# Designing a minibinder for a phosphoglycerate mutase

How does a small protein grip a surface where charged and nonpolar side chains are interleaved? This site on a phosphoglycerate mutase from the Patescibacteria group mixes glutamates and arginines with alanines and valines, across a helical face and neighboring loops. A binder has to cover the nonpolar patches while leaving each charge either water or a partner.

Target sequence: MKKDLNCVMYIARHGETDWNMKKLLMGGGSDIPLNQNGEQQAKELSEHLDDIHFDAIFSSSLERATKTAEYVALKRKLAVKTTEALKERRFGPYEGKHYSVLNNELKDTLEKFDELPDEEKFSFKLHDGIESDEELEARVITYLREVSVAYQGKTVLILCHGAIMRFLLWKFGMGTYKQLDYDVVEIHNTAYIKVRSDGVDFFVDDVYRIEGLPEWRSLKSSKHVVV

Starting binder, 88 residues: DKKDEIANKVKEALIDVLEKKLEKEDDEEIKDFFKRLIARLKAMKSGKPSRSEFLLAKFIVLMVFRYFPDDIDPEFLKEIMEEVEEVR

In silico complex, binder last:
Amino acid sequence: MKKDLNCVMYIARHGETDWNMKKLLMGGGSDIPLNQNGEQQAKELSEHLDDIHFDAIFSSSLERATKTAEYVALKRKLAVKTTEALKERRFGPYEGKHYSVLNNELKDTLEKFDELPDEEKFSFKLHDGIESDEELEARVITYLREVSVAYQGKTVLILCHGAIMRFLLWKFGMGTYKQLDYDVVEIHNTAYIKVRSDGVDFFVDDVYRIEGLPEWRSLKSSKHVVV
Amino acid sequence: DKKDEIANKVKEALIDVLEKKLEKEDDEEIKDFFKRLIARLKAMKSGKPSRSEFLLAKFIVLMVFRYFPDDIDPEFLKEIMEEVEEVR
């Protein structure tokens, strides 16, 4: 067993798309490219990360994520390794529609969801076409664990999506579902979560461009993946 | 119920391997890692594991195969790998 068990992971959200600007739901079934501002954001993310050596770069297979990752990879002569496992949450028939359509049509279901204890929220499906957090865990956490073992003692960048990152904040113990809800926590385009993981536990060391999180101490705080 | 029985056998075998490694390990960080793995396995409910517990157990199986292949009965390894593949 190697003595340095941890992989350091920068888990980041893609840059802006026109659907972000228009408040249209994207999802795992929607392959929308970065807009001009999103490309600039990706360049700025690359500059922000200049002092960090990455041993590998991984990305959701969706274009908005791969393109963001490519801006970071360009200066480093690294390939972007893509996976379907990091795709955004599927939103089914609500993809391409304004957020208000989902909120209006599923109002009663959302109210029921809000009343559930967190353990029940984890597996609850708002709609047959919308992935639960349990379904996200099955693909995303499994992939992150595989990366953590393959890159022990290394540092990697992982490009994904907003709903994936909100799930990860909850899974990594950064708050309750209520504390991490969309009206409390804002995950900006090109935000990231910096974690260390040995594949069993995930410890959050820092966040970037994520606002509204409950009190936590980046230098003293360690959060875990809990089964 | 056959899946539940196999999951329990896998859990017990993994704990046994990890406890033996823990007894021989001198590095405090590696000992802590083994202790955390063992604690996670012991916390899993007997019988039917949750999906999250199953995913963690599957990962621990793969990790043990990667780092300690000589400490596991080869016949048991083959049986586990067939069941893990089928559950995907």

All structures and outcomes here are computed predictions, untested by experiment. Each variant is built on the current lead, the best design so far, and compared with it.

## The binder's second and third helices

In helix 2, the binder's Ile30 rests on the target's Met1, and its Arg40 lies against Val200 and Val225 while pairing with Asp201. In helix 3, its Phe59 covers the target's Arg145, Val149 and Gly199. What happens with leucine in place of Ile30, phenylalanine in place of Arg40 and isoleucine in place of Phe59?

Result: The variant ranks far lower, with no reliable placement on the target. Losing the salt bridge could matter, but the three edits cannot be judged separately.

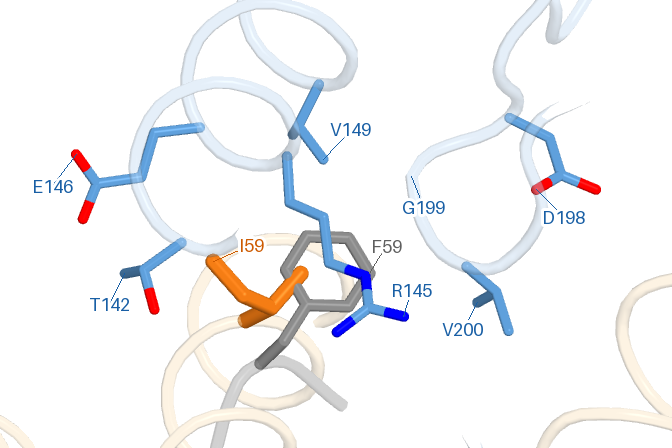
Isoleucine in place of Phe59 near the target's Arg145, Val149 and Gly199, with the old side chain gray, the new one orange and target residues blue. Dashes in these pictures mark polar contacts in a single prediction; only those that persist from model to model count as bonds in the text.

The binder's Leu37 meets the target's Val200, Leu55 meets Glu137 and Ala138, and Leu56 meets Arg145 and Val227. How does it fare with tyrosine in place of Leu37, methionine in place of Leu55 and isoleucine in place of Leu56?

Result: The combination is computed to be strongly unfavorable, and its position on the target is uncertain. The side chains remain largely nonpolar, so shape may be the problem.

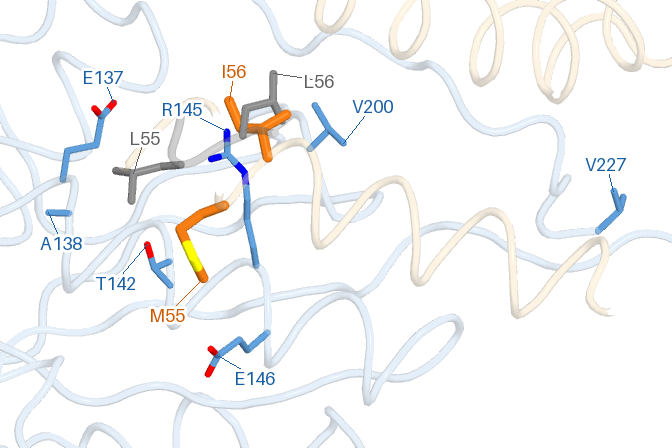
Methionine in place of Leu55 and isoleucine in place of Leu56, with the target's Glu137, Ala138, Arg145 and Val227.

The binder's Arg66, in helix 3, leans on the target's Val149. What does lysine in place of Arg66 do?

Result: Predicted affinity is essentially unchanged, and the starting design remains the lead. Lysine keeps the charge but only grazes Val149, suggesting that this contact contributes little.

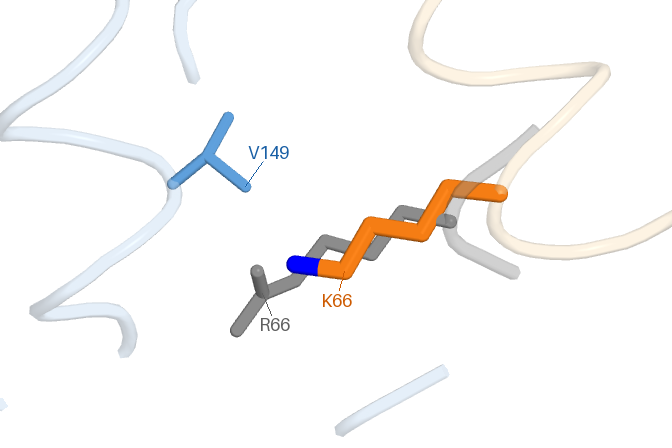
Lysine in place of Arg66, beside the target's Val149.

## The target's loops and the adjoining helical face

The binder's Phe33, in helix 2, nestles among the target's Met1, Leu5, Asp198 and Val200. What comes of tyrosine in place of Phe33?

Result: The variant ranks about level and is not kept. Tyrosine preserves the packing and hydrogen bonds to the backbone of Asp198, while the binder's Arg88 gains a salt bridge with the target's Glu146. The new bonds may only repay the cost of displacing water.

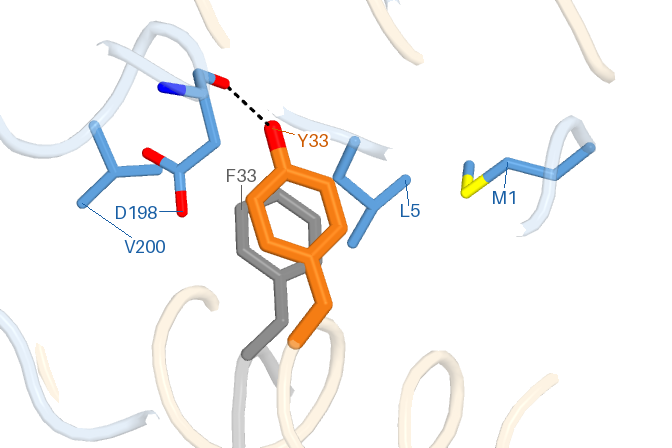
Tyrosine in place of Phe33, among the target's Met1, Leu5, Asp198 and Val200.

The binder's Ala7 in helix 1 and Lys58 in helix 3 have no steady target contact, while Phe33 sits among those same loop residues. What follows from phenylalanine in place of Ala7, tyrosine in place of Phe33 and tyrosine in place of Lys58?

Result: Predicted affinity is much higher, and all three edits enter the new lead. Tyr58 lies against the target's Thr142 and Glu146 and hydrogen bonds to the glutamate. Tyr33 bonds to the Asp198 backbone but leaves Met1, which the binder's Phe34 now touches. Phe7 makes no steady target contact. Elsewhere, the binder's Arg51 reaches Ala138 and Arg66 bonds to the Val149 backbone, while Ser52 loses Val227 and Leu55 loses Glu137.

Since Tyr33 alone changes little, Tyr58 is a plausible contributor, but an effect of Phe7 on the fold, or of the combination, cannot be excluded.

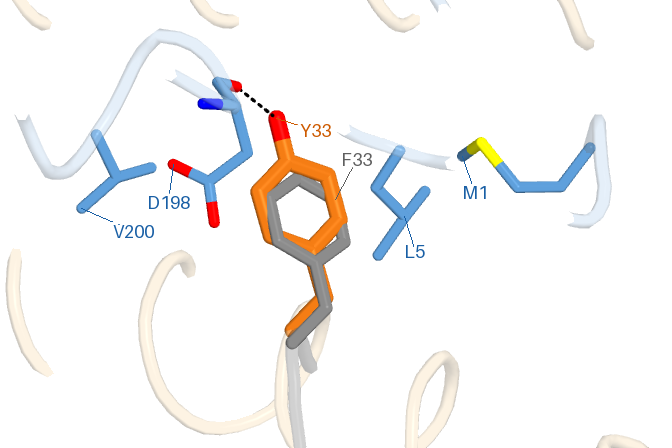
Tyrosine in place of Phe33, with the target's Met1, Leu5, Asp198 and Val200.

## The rim of the interface

The binder's Glu29, in helix 2, just brushes the target's Lys3. Does glutamine in place of Glu29 make a difference?

Result: The prediction hardly moves, and the lead stays. Glutamine brushes Lys3 too, so the negative charge appears to matter little.

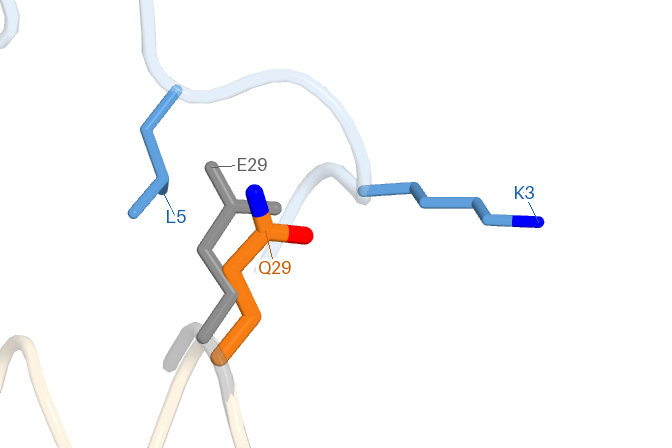
Glutamine in place of Glu29, near the target's Lys3 and Leu5.

In helix 2, the binder's Asp32 skims the target's Val226 and Val227, and its Phe34 rests on Met1. Its terminal Arg88 pairs with the target's Glu146. What about glycine in place of Asp32, tyrosine in place of Phe34 and isoleucine in place of Arg88?

Result: This variant comes out roughly even and is set aside. Gly32 has no steady contact, Tyr34 still covers Met1, and Ile88 trades the salt bridge for packing on the target's Ala138, Arg139 and Thr142. The effects may be small or may cancel.

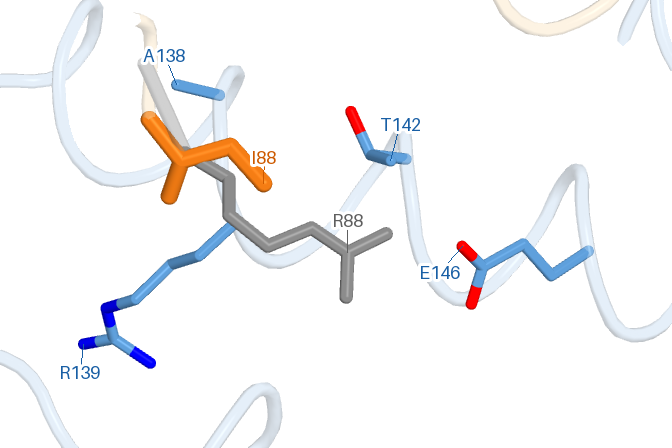
Isoleucine in place of Arg88, with the target's Ala138, Arg139, Thr142 and Glu146.

## Around the target's Ala138 and Lys3

The binder's Leu55, in helix 3, covers the target's Ala138. What is the effect of glycine in place of Leu55?

Result: The variant is expected to be a much weaker binder. Gly55 leaves Ala138 and makes only glancing contact with Thr142. Removing the side chain probably leaves a gap, and glycine also tends to destabilize helices.

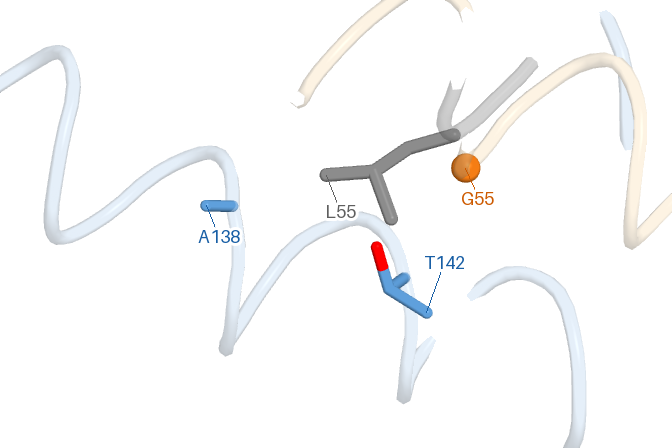
Glycine in place of Leu55, opposite the target's Ala138 and Thr142.

The binder's Glu29 still has only its faint contact with the target's Lys3. How does asparagine in place of Glu29 compare?

Result: Predicted affinity is again about the same, and the edit is not kept. The shorter side chain grazes the target's Leu5 instead. With both amides tolerated, this position seems peripheral.

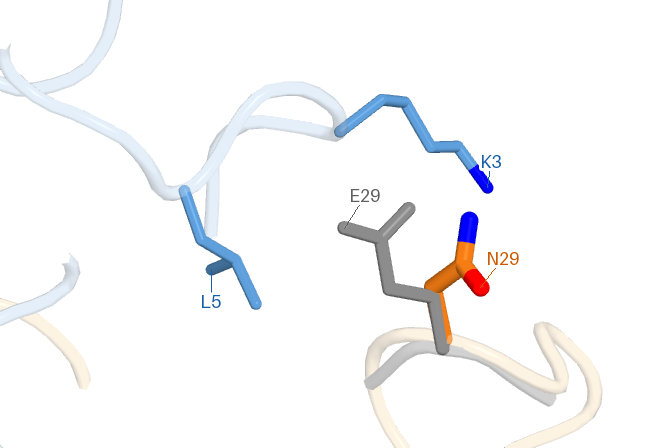
Asparagine in place of Glu29, near the target's Lys3 and Leu5.

## Helix 3 across the target's helical face

The binder's Ser52 hydrogen bonds to the target's Glu137. What happens with leucine in place of Ser52?

Result: The variant comes out behind in the prediction. Leucine contacts the target's Phe122, Glu137 and Ala138, and the binder shifts. Its Phe59 gains Thr142 and Glu146 and its Arg66 bonds to Gln152, but Tyr33 loses Val200, and Arg51 and Leu55 leave Ala138. The added bulk probably unseats the helix, and leucine cannot replace the hydrogen bond.

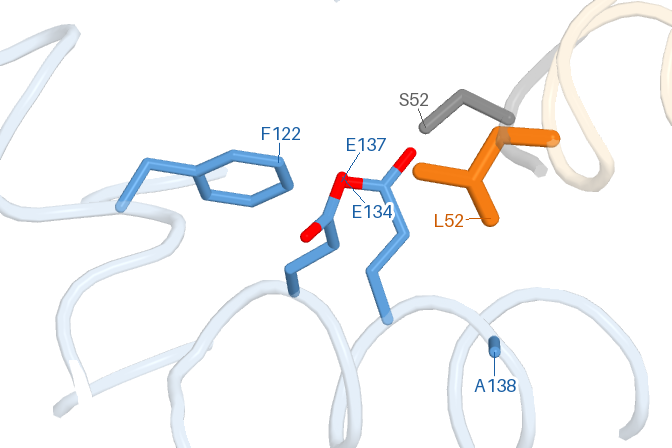
Leucine in place of Ser52, with the target's Phe122, Glu134, Glu137 and Ala138.

The binder's Arg40 pairs with the target's Asp201 but also sits near the like charge of Arg145. Its Ser52 bonds to Glu137, and its Leu55 covers Ala138. What of phenylalanine in place of Arg40, phenylalanine in place of Ser52 and glutamine in place of Leu55?

Result: It ranks far below the lead, and no dependable binding arrangement emerges. Any relief of repulsion is presumably outweighed by removing a salt bridge and a hydrogen bond and making a nonpolar contact polar, though each edit's share is unknown.

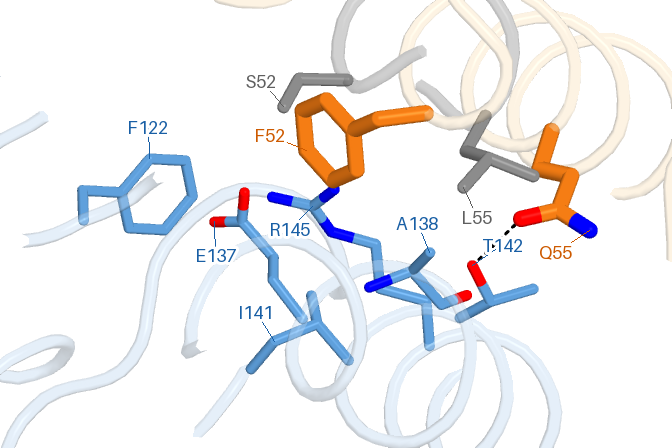
Glutamine in place of Leu55 and phenylalanine in place of Ser52, near the target's Phe122, Glu137 and Ala138.

The binder's Phe59 lies over the target's Arg145, Val149 and Gly199. How does isoleucine in place of Phe59 fare as a single edit?

Result: Predicted affinity is higher, and this becomes the current lead. Ile59 sits against the target's Arg145 and Glu146, and contact with Val200 passes from the binder's Tyr33 to its Leu56. The smaller side chain may fit better against the carbon stems of those charged residues. The earlier setback involving this edit could therefore reflect its companion edits or the different lead.

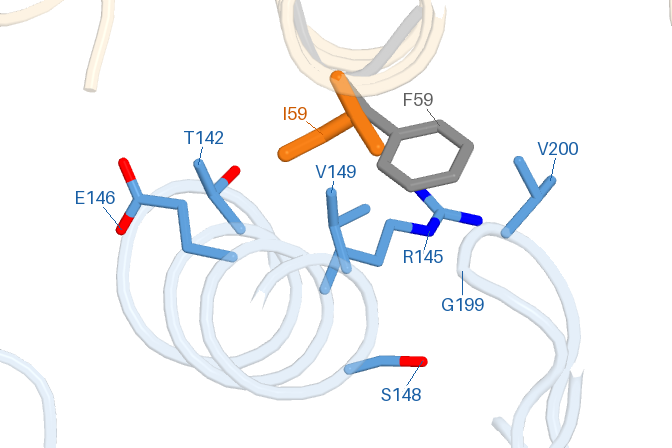
Isoleucine in place of Phe59, with the target's Arg145, Glu146, Val149 and Val200.

The binder's Leu55 still rests on the target's Ala138. What does phenylalanine in place of Leu55 bring?

Result: The edit is computed to be very unfavorable. The ring touches both Ala138 and Thr142, but the binder's Tyr67 and Phe68 lose the target's Met1. Perhaps the bulk levers the far end of the helix away. Since glycine also fares badly, this position seems to need a particular size and shape.

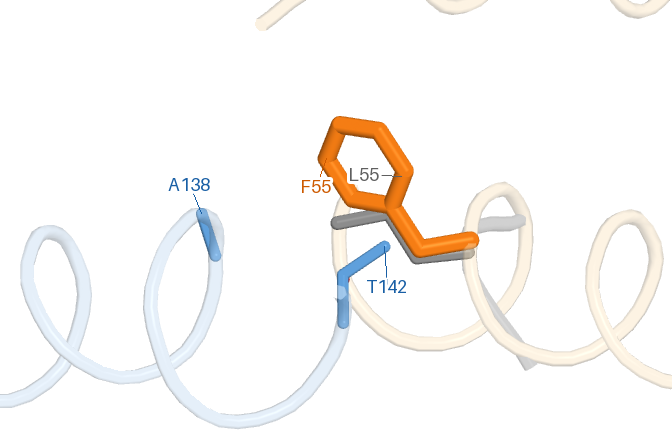
Phenylalanine in place of Leu55, opposite the target's Ala138 and Thr142.

## Polar and aromatic contacts along helix 3

The binder's Tyr67 lies against the target's Met1 and Gln152 and hydrogen bonds to the latter. What follows from glycine in place of Tyr67?

Result: The variant falls far behind in the prediction, with no trustworthy placement. Glycine offers neither ring nor hydroxyl and may loosen the helix, so it likely removes an anchor.

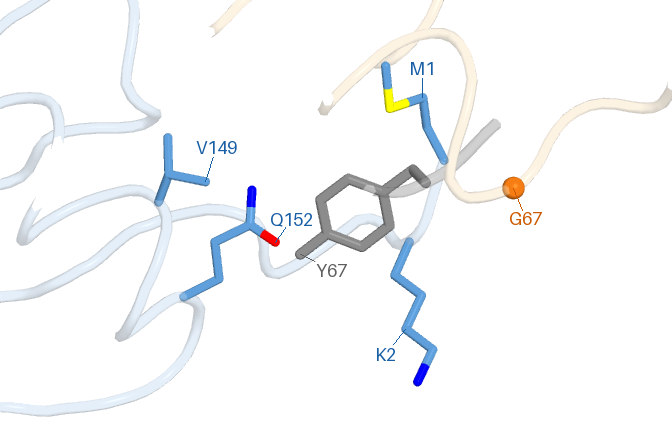
Glycine in place of Tyr67, near the target's Met1, Val149 and Gln152.

The binder's Ser52 bonds to the target's Glu137, Leu56 touches Val200, and Arg88 pairs with Glu146. What happens with asparagine in place of each of Ser52, Leu56 and Arg88?

Result: Predicted affinity is far lower, and the binder's position cannot be established. Asparagine is a poor helix former and a poor partner for valine, which could explain the drop, but no single edit can be blamed.

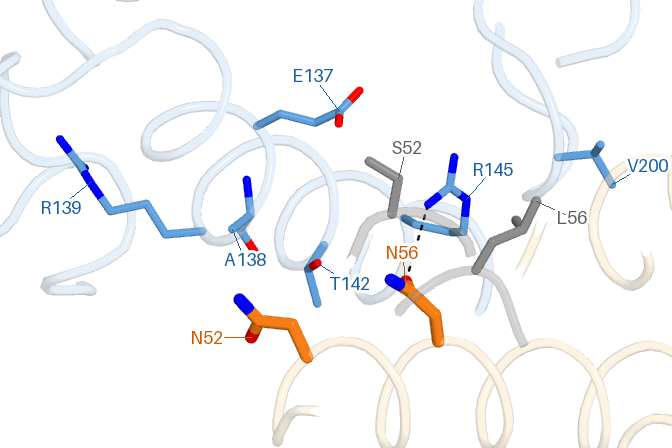
Asparagine in place of Leu56 and Ser52, with the target's Glu137, Arg145 and Val200.

The binder's Tyr58 covers the target's Thr142 and Glu146 and hydrogen bonds to the glutamate. How does histidine in place of Tyr58 compare?

Result: A weaker binder is expected, so the lead stands. Histidine keeps a hydrogen bond to Glu146 but loses the packing, suggesting that tyrosine's larger ring contributes beyond its hydroxyl.

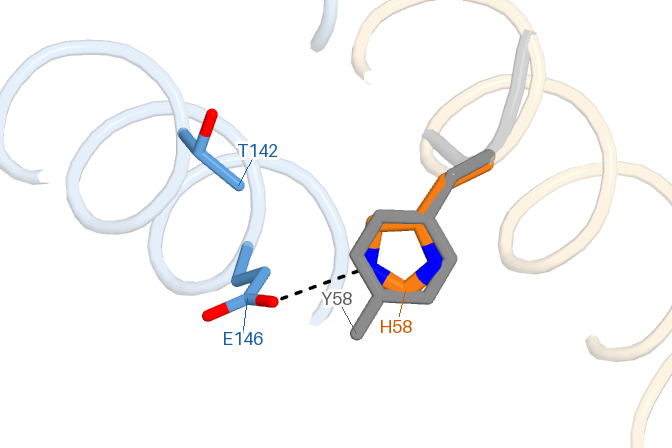
Histidine in place of Tyr58, beside the target's Thr142 and Glu146.

## The whole interface

The best design carries Phe7, Tyr33, Tyr58 and Ile59. It ranks far higher than the start, and its interface is predicted with confidence.

Final sequence: DKKDEIFNKVKEALIDVLEKKLEKEDDEEIKDYFKRLIARLKAMKSGKPSRSEFLLAYIIVLMVFRYFPDDIDPEFLKEIMEEVEEVR

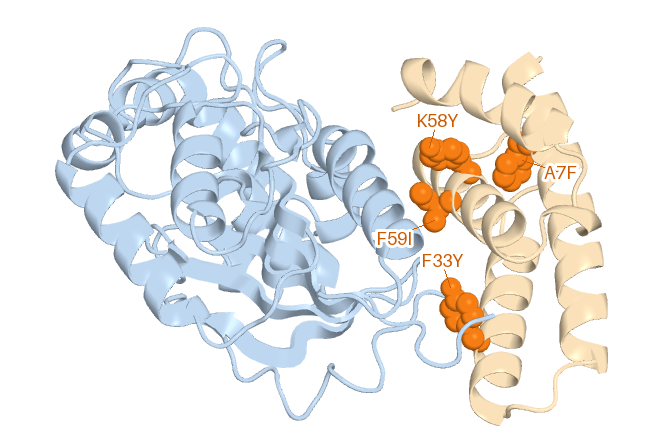
The final complex, with the target pale blue, the binder pale orange and side chains that differ from the start as orange spheres.

The predictions favor a closely fitted helix 3. On the binder, that means a small polar Ser52 for the target's Glu137, a medium nonpolar Leu55 over Ala138, and a compact Ile59 against Arg145 and Glu146. Tyrosines at 58 and 67 combine packing with hydrogen bonds, to the target's Glu146 and Gln152 respectively.

The best design also keeps the binder's Leu37 and Leu56 on the target's Val200, nonpolar side chains around Met1, and Arg36 and Arg40 by the aspartates at 198 and 201, though none of these is tested alone. Binder positions 29, 33 and 66 tolerate the modest edits tried.

The predictions disfavor extra bulk at 52 or 55, glycine at 55 or 67, and a smaller ring at 58. On this surface, they favor a new contact only when the rest of the helix stays seated.